# Shaping a nanobody against a bacterial ATP-binding protein

The target was an ATP-binding protein from the Terrabacteria group: MTTEASRMTRGKGPRVVVVGPCASGKTTLVENLKSVGVDARVSGQEHSAIRNLWQRLEPDVLIALDLDLETLRERRYPTWSAGLYDVQHRRLEEAFEAADVTIDTSETPEEDVLEVALAVIAHYRASSE

The starting binder was a nanobody: QVKLEESGGGSVQAGGSLRLSCAASGHSILDKSVGWFRQVPGKEREGVARIIVILSKTWYADSVRDRFTISQDNAKNTVYLQMNSLKLEDTAIYYCTLGSVSLGGGPSIGEVWGQGTQVTVSS

Co-folded model of the target and the binder:
């Protein structure tokens, strides 16, 4: 039971890490992924001057969520300055370059964001055999 | 780093067909939105077609719907635009673009652009 059954009943699925600027929907996506059994985590990379903080979570799959400043202001922070927006994007540069997918949430509803994320995870699982 | 290589442009008579190719290197297209735009000199570029590769989900401008088909070959890291029933109005420089996934129901503006390929339709 502890050897073959453990491997057959539950492989370690991908560790999924989500990055993105404030108001990009990271928490919502992680909660939705967890609800279907995915090991998903938020990284606070947008708040960190350490360029590769996201790597400490040891992601198998890295998902980047993005949005434009206008959408950020509409969703949560009406007075968010362009400077603060730029700072968060600079902090995210390495993560965005490394991401397995970047999703523009300015033009993508939450349910469709989840659909893309699940498709990427499914692709990872098929490739990892 | 990521590069797009367009091919397949040329001259054709009205009613004819051409197939454009957009080959990507430096990154997989699987996780991307790949689109085609066109530009007539002196006018703004316009979206023609786009595909969200991992979902195989397509969008077409009304002016090309039912005449153009966008498709993918993931093994070749390439997206195609099959253009049938070509009209004089389809004459333009065609650009492919690659960027973040967007499902907003319109053309996807990408971060990486090819150099363009000329399509000329004559009577």

The site combined a target helix spanning Asp112 to His123, a strand from Val101 to Asp104, and a loop carrying Glu107 and Thr108. The binder's CDR3 loop paired with that strand through backbone hydrogen bonds, while CDR1 and CDR2 laid hydrophobic side chains on the helix.

Every structure and effect reported here was computed, not measured. Residues are numbered sequentially along each chain, not by an antibody scheme.

## 1. p.Val101Thr

Binder Val101 made backbone hydrogen bonds with target Thr102 and Asp104 and rested against Val116. With threonine there, the predicted interaction was weakened. No reliable pose emerged, but threonine is nearly valine's shape, so its hydroxyl probably suited this greasy spot poorly.

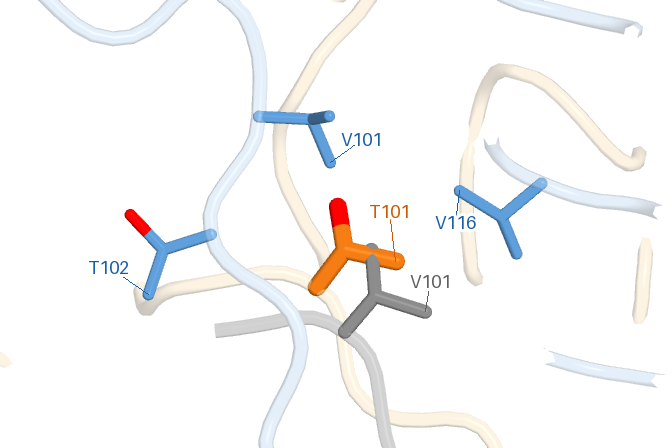
The p.Val101Thr swap, old side chain gray and new orange, with target Val101, Thr102 and Val116 in blue. Each close-up shows one of several predicted models, with close polar atoms joined by dashes; the text goes by what most predictions agree on, which may be fewer bonds.

## 2. p.Leu30Ile and p.Val101Phe

Binder Leu30 lay against target His123, and binder Val101 sat between strand and helix. Predicted affinity fell below the working design's, and the variant could not be placed confidently. Phenylalanine may have crowded the strand pairing, though neither swap was tested alone.

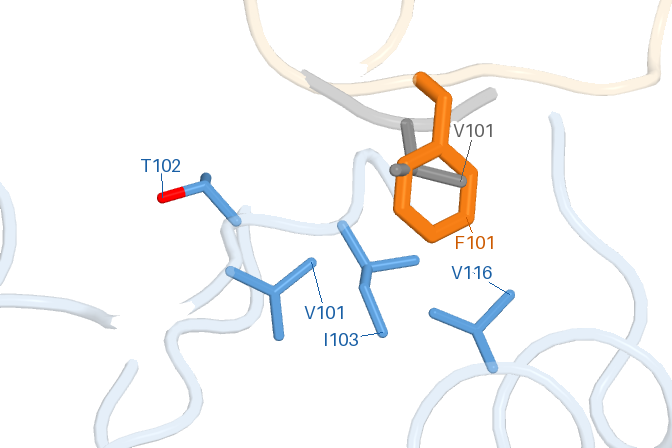
The p.Val101Phe swap beside target Val101, Thr102, Ile103 and Val116.

## 3. p.Ile54Phe

In CDR2, Ile54 touched Ala119 and Val120 of the target helix. The phenylalanine variant was predicted to bind more weakly. Its pose was uncertain, but a rigid ring may have been too bulky there.

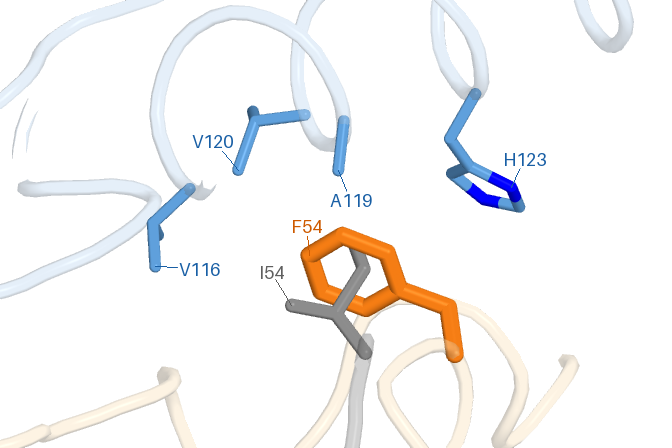
The p.Ile54Phe swap with target Val116, Ala119, Val120 and His123.

## 4. p.Leu55Tyr

Next door, binder Leu55 leaned on target Glu115 and Val116. In the tyrosine variant, the modelled interaction was weakened, with no dependable pose. This stretch of helix perhaps preferred a compact aliphatic partner.

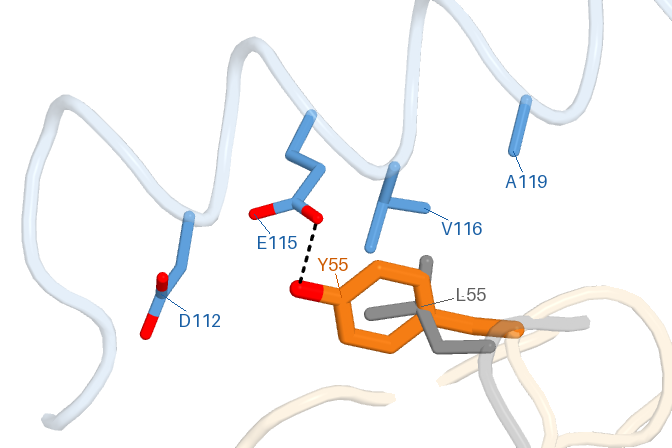
The p.Leu55Tyr swap with target Asp112, Glu115, Val116 and Ala119.

## 5. p.Leu55Asp and p.Val101Ala

Binder Leu55 and Val101 both contacted target Val116. Expected affinity diminished, so the starting sequence remained the working design. The pose was unresolved. Both swaps removed hydrophobic surface, and aspartate may also have repelled target Glu115, but their effects could not be separated.

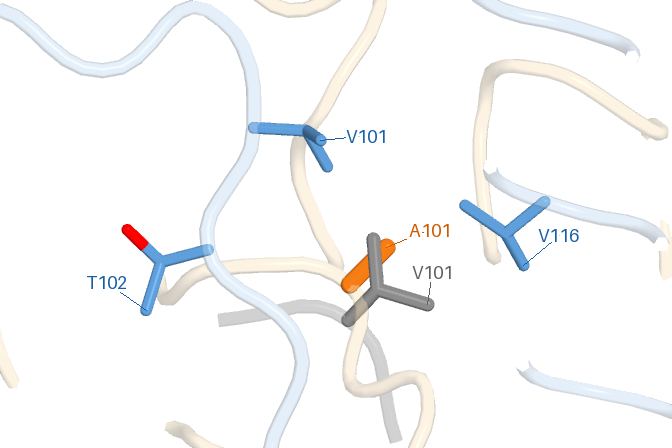
The p.Val101Ala swap, laid onto the earlier design's pose, with target Val101, Thr102 and Val116.

## 6. p.Leu103Ile and p.Gly105Pro

In CDR3, Leu103 touched target Thr108 and Asp112, its backbone hydrogen bonding to Thr108, while Gly105 had no steady partner. This variant was predicted to bind tighter, and both swaps entered the working design.

Binder Ile103 kept those contacts and also reached target Val116. Pro105 made no lasting contact but may have stiffened the loop. Either swap, or both, could have supplied the gain.

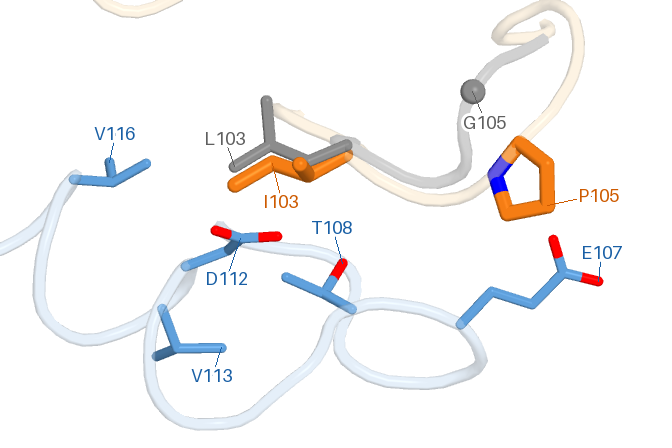
The p.Leu103Ile and p.Gly105Pro swaps with target Glu107, Thr108, Asp112, Val113 and Val116.

## 7. p.Ser102Gln

Binder Ser102 now only grazed target Asp104 and Thr108. With glutamine, the computed interaction was weakened and the pose became unreliable. Such faint contacts did not explain the loss, though the longer side chain may have lacked room.

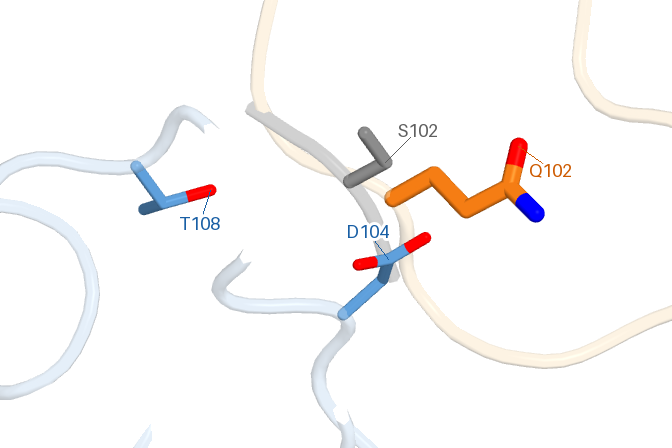
The p.Ser102Gln swap near target Asp104 and Thr108.

## 8. p.Gly104Tyr

Binder Gly104 brushed Glu107 in the target loop. Predicted affinity dropped sharply with tyrosine, and no convincing pose was found. Glycine permits tight turns and close approaches that a large ring would plausibly prevent.

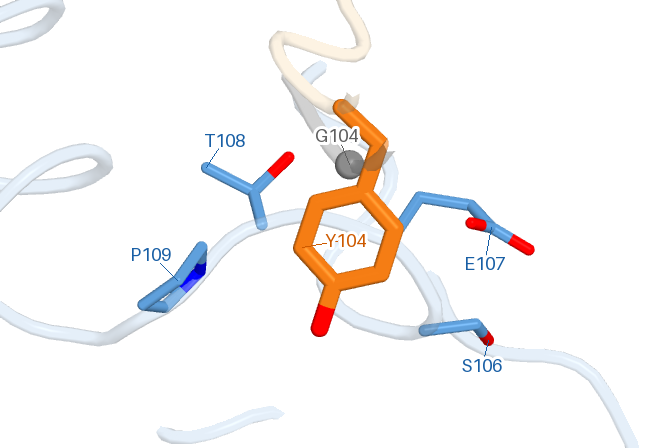
The p.Gly104Tyr swap with target Ser106, Glu107, Thr108 and Pro109.

## 9. p.Leu55Ile and p.Gly104Ala

Binder Leu55 met target Glu115 and Val116, while Gly104 skimmed target Glu107. The double variant was expected to bind more weakly than the working design. It gave no trustworthy pose, and this result alone could not assign the loss to either swap.

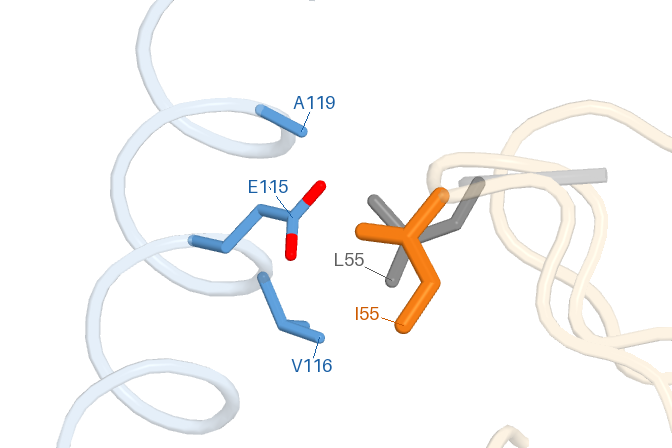
The p.Leu55Ile swap with target Glu115, Val116 and Ala119.

## 10. p.Leu55Ile

Here binder Leu55, still against target Glu115 and Val116, was changed alone. The predicted interaction was greatly strengthened, and the swap was carried forward.

Ile55 kept the same partners, but its surroundings shifted. Binder Ile52 gained contact with target Val116, binder Lys57 with target Asp112, and binder Val101 with target Ile103. Meanwhile, binder Asp31 eased off target Asp100, and binder Ile103 lost its packing against target Thr108 and Asp112. Isoleucine branches closer to the backbone than leucine, which may have seated CDR2 better on the helix.

This also implicated p.Gly104Ala in the previous variant's loss: even one added methyl group there apparently outweighed a large gain.

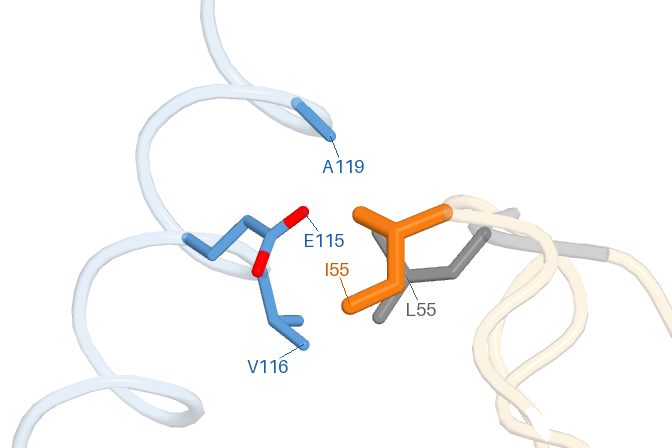
The p.Leu55Ile swap beside target Glu115, Val116 and Ala119.

## 11. p.Pro107Gly

Pro107 in CDR3 made only glancing contact with target Asp104 and Glu107. Predicted affinity was roughly retained, and the working design kept proline. Glycine added a backbone hydrogen bond to target Glu107, perhaps offset by a floppier loop.

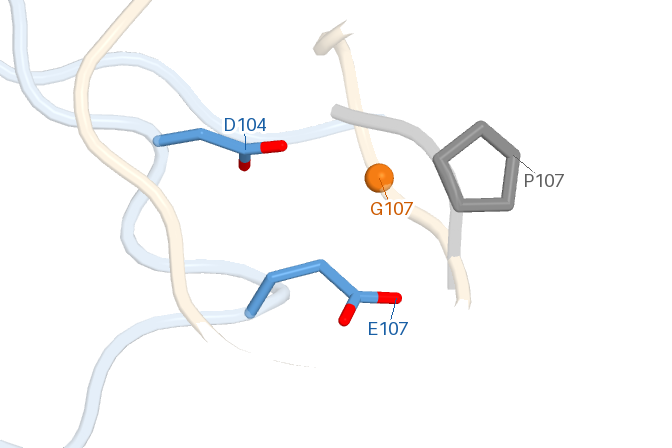
The p.Pro107Gly swap near target Asp104 and Glu107.

## 12. p.Leu30Gln and p.Asp31His

In CDR1, Leu30 rested on target His123, and Asp31 scarcely reached target Asp100 and Val101. The variant was predicted to bind much more weakly.

Gln30 still touched His123, while His31 hydrogen bonded to the target's Asp100 backbone and met its Val101 and Val120. Elsewhere, binder Ile52 lost target Val116, binder Ile54 lost target Val120, and binder Val101 lost a backbone hydrogen bond to target Thr108. The new CDR1 contacts may have come at the other loops' expense, though neither swap was isolated.

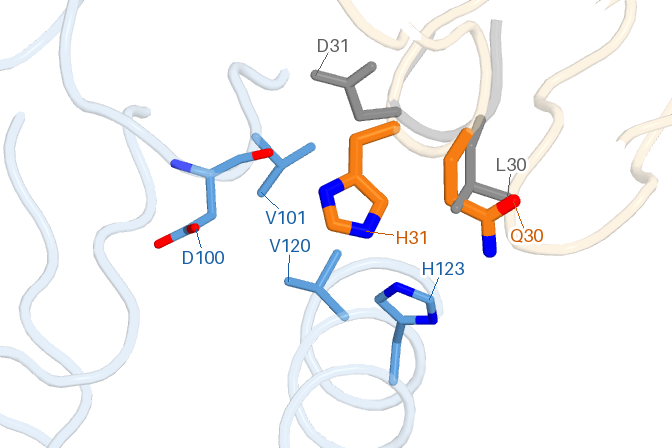
The p.Asp31His and p.Leu30Gln swaps with target Asp100, Val101, Val120 and His123.

## 13. p.Asp31Phe

Binder Asp31 held a negative charge at the fringe of target Asp100 and Val101. With phenylalanine, the modelled interaction was strengthened, and the swap joined the working design.

The ring settled against target Val101, Val120 and His123, bridging strand and helix. It likely covered a hydrophobic patch that aspartate could not, and may have relieved repulsion from Asp100.

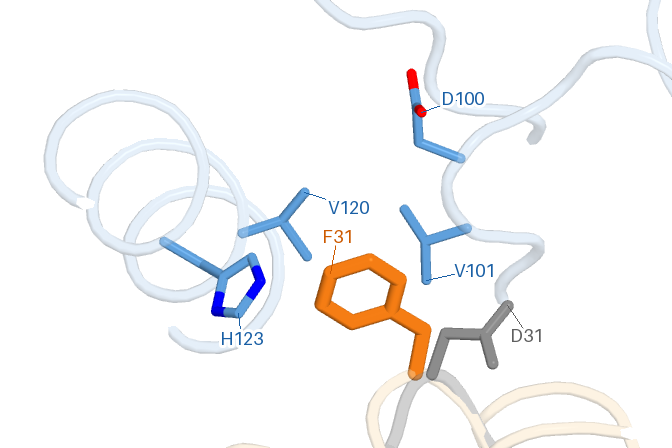
The p.Asp31Phe swap with target Asp100, Val101, Val120 and His123.

## 14. p.Leu30Phe and p.Ile54Trp

Binder Leu30 and Ile54 touched target His123 and Ala119, respectively. Computed affinity fell steeply, leaving no clear pose. Crowding at position 54 would fit the earlier phenylalanine result, but the ring at position 30 may also have contributed.

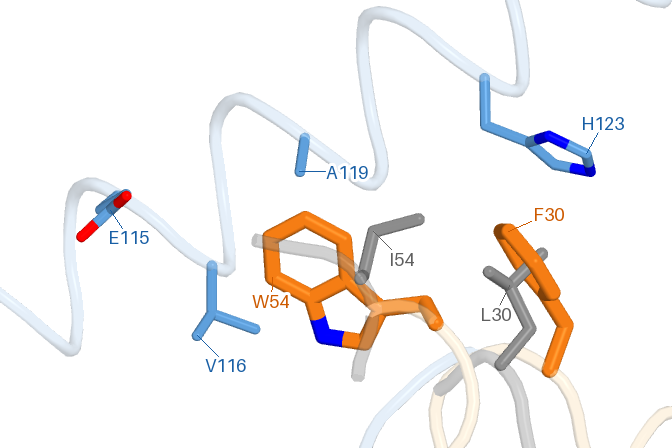
The p.Ile54Trp and p.Leu30Phe swaps with target Glu115, Val116, Ala119 and His123.

## 15. p.Ile54Glu

This swap put a charge where binder Ile54 met target Ala119. The variant was predicted to bind more weakly.

Glu54 only grazed target His123, which binder Leu30 no longer packed against, and binder Ile55 traded target Glu115 for Ala119. Binder Lys57 gained a salt bridge with target Glu115, and binder Ser108 a hydrogen bond to target Asp104. These polar additions apparently could not replace snug hydrophobic contact.

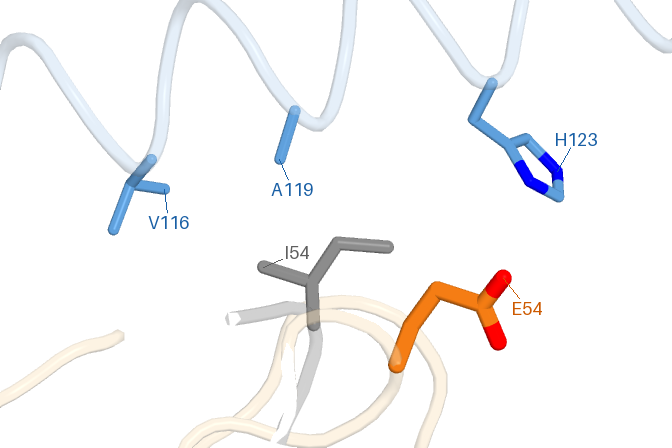
The p.Ile54Glu swap with target Val116, Ala119 and His123.

## 16. p.Gly106Thr

Gly106 in CDR3 lightly touched target Glu107. In the threonine variant, the predicted interaction was about preserved, and the swap was not kept. Thr106 packed against Glu107 and hydrogen bonded to it, but binder Ile103 lost its backbone bond to the same residue, suggesting an even trade.

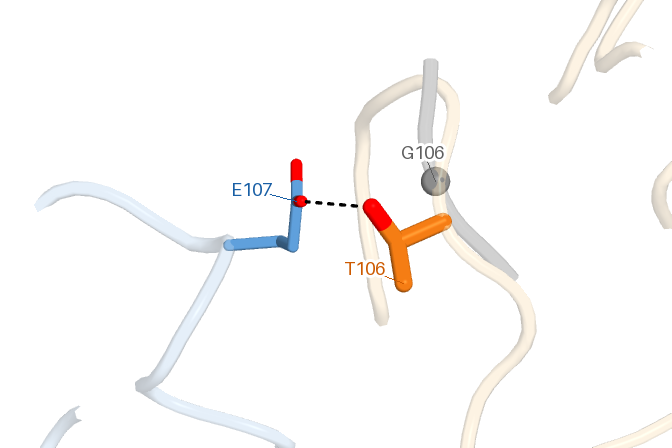
The p.Gly106Thr swap beside target Glu107.

## What this target wants from a binder

The best design overall carried p.Asp31Phe, p.Leu55Ile, p.Leu103Ile and p.Gly105Pro. It had a confidently modelled interface and was predicted to bind far better than the starting nanobody.

Its sequence was: QVKLEESGGGSVQAGGSLRLSCAASGHSILFKSVGWFRQVPGKEREGVARIIVIISKTWYADSVRDRFTISQDNAKNTVYLQMNSLKLEDTAIYYCTLGSVSIGPGPSIGEVWGQGTQVTVSS

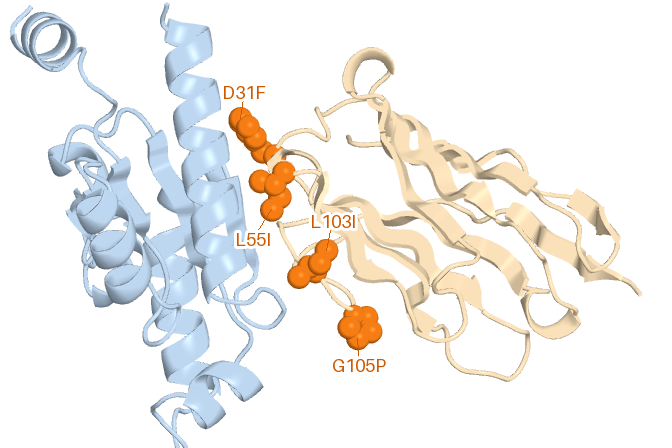
The final complex, target pale blue and binder pale orange, with side chains that differ from the start as orange spheres.

The predictions favored a CDR3 anchored through its backbone, with binder Val101 bonded to target Thr102, Asp104 and Thr108, and binder Ile103 to target Glu107. Binder Ile109 added packing against target Asp66, Leu67 and Asp104. This loop did best with valine at 101, serine at 102, glycine at 104, and Ile103 together with Pro105.

Along the helix, they favored aliphatic binder side chains: Ile52 and Ile55 on target Val116, Ile54 on Ala119, and Leu30 on His123. Binder Lys57 supplied a salt bridge to target Asp112, and phenylalanine at binder position 31 covered the patch between strand and helix.

They disfavored aromatic rings at binder positions 54 and 55, a negative charge at 54, a hydroxyl at 101, and added bulk at 102 or 104. Extra hydrogen bonds brought no predicted gain when existing contacts were lost in exchange.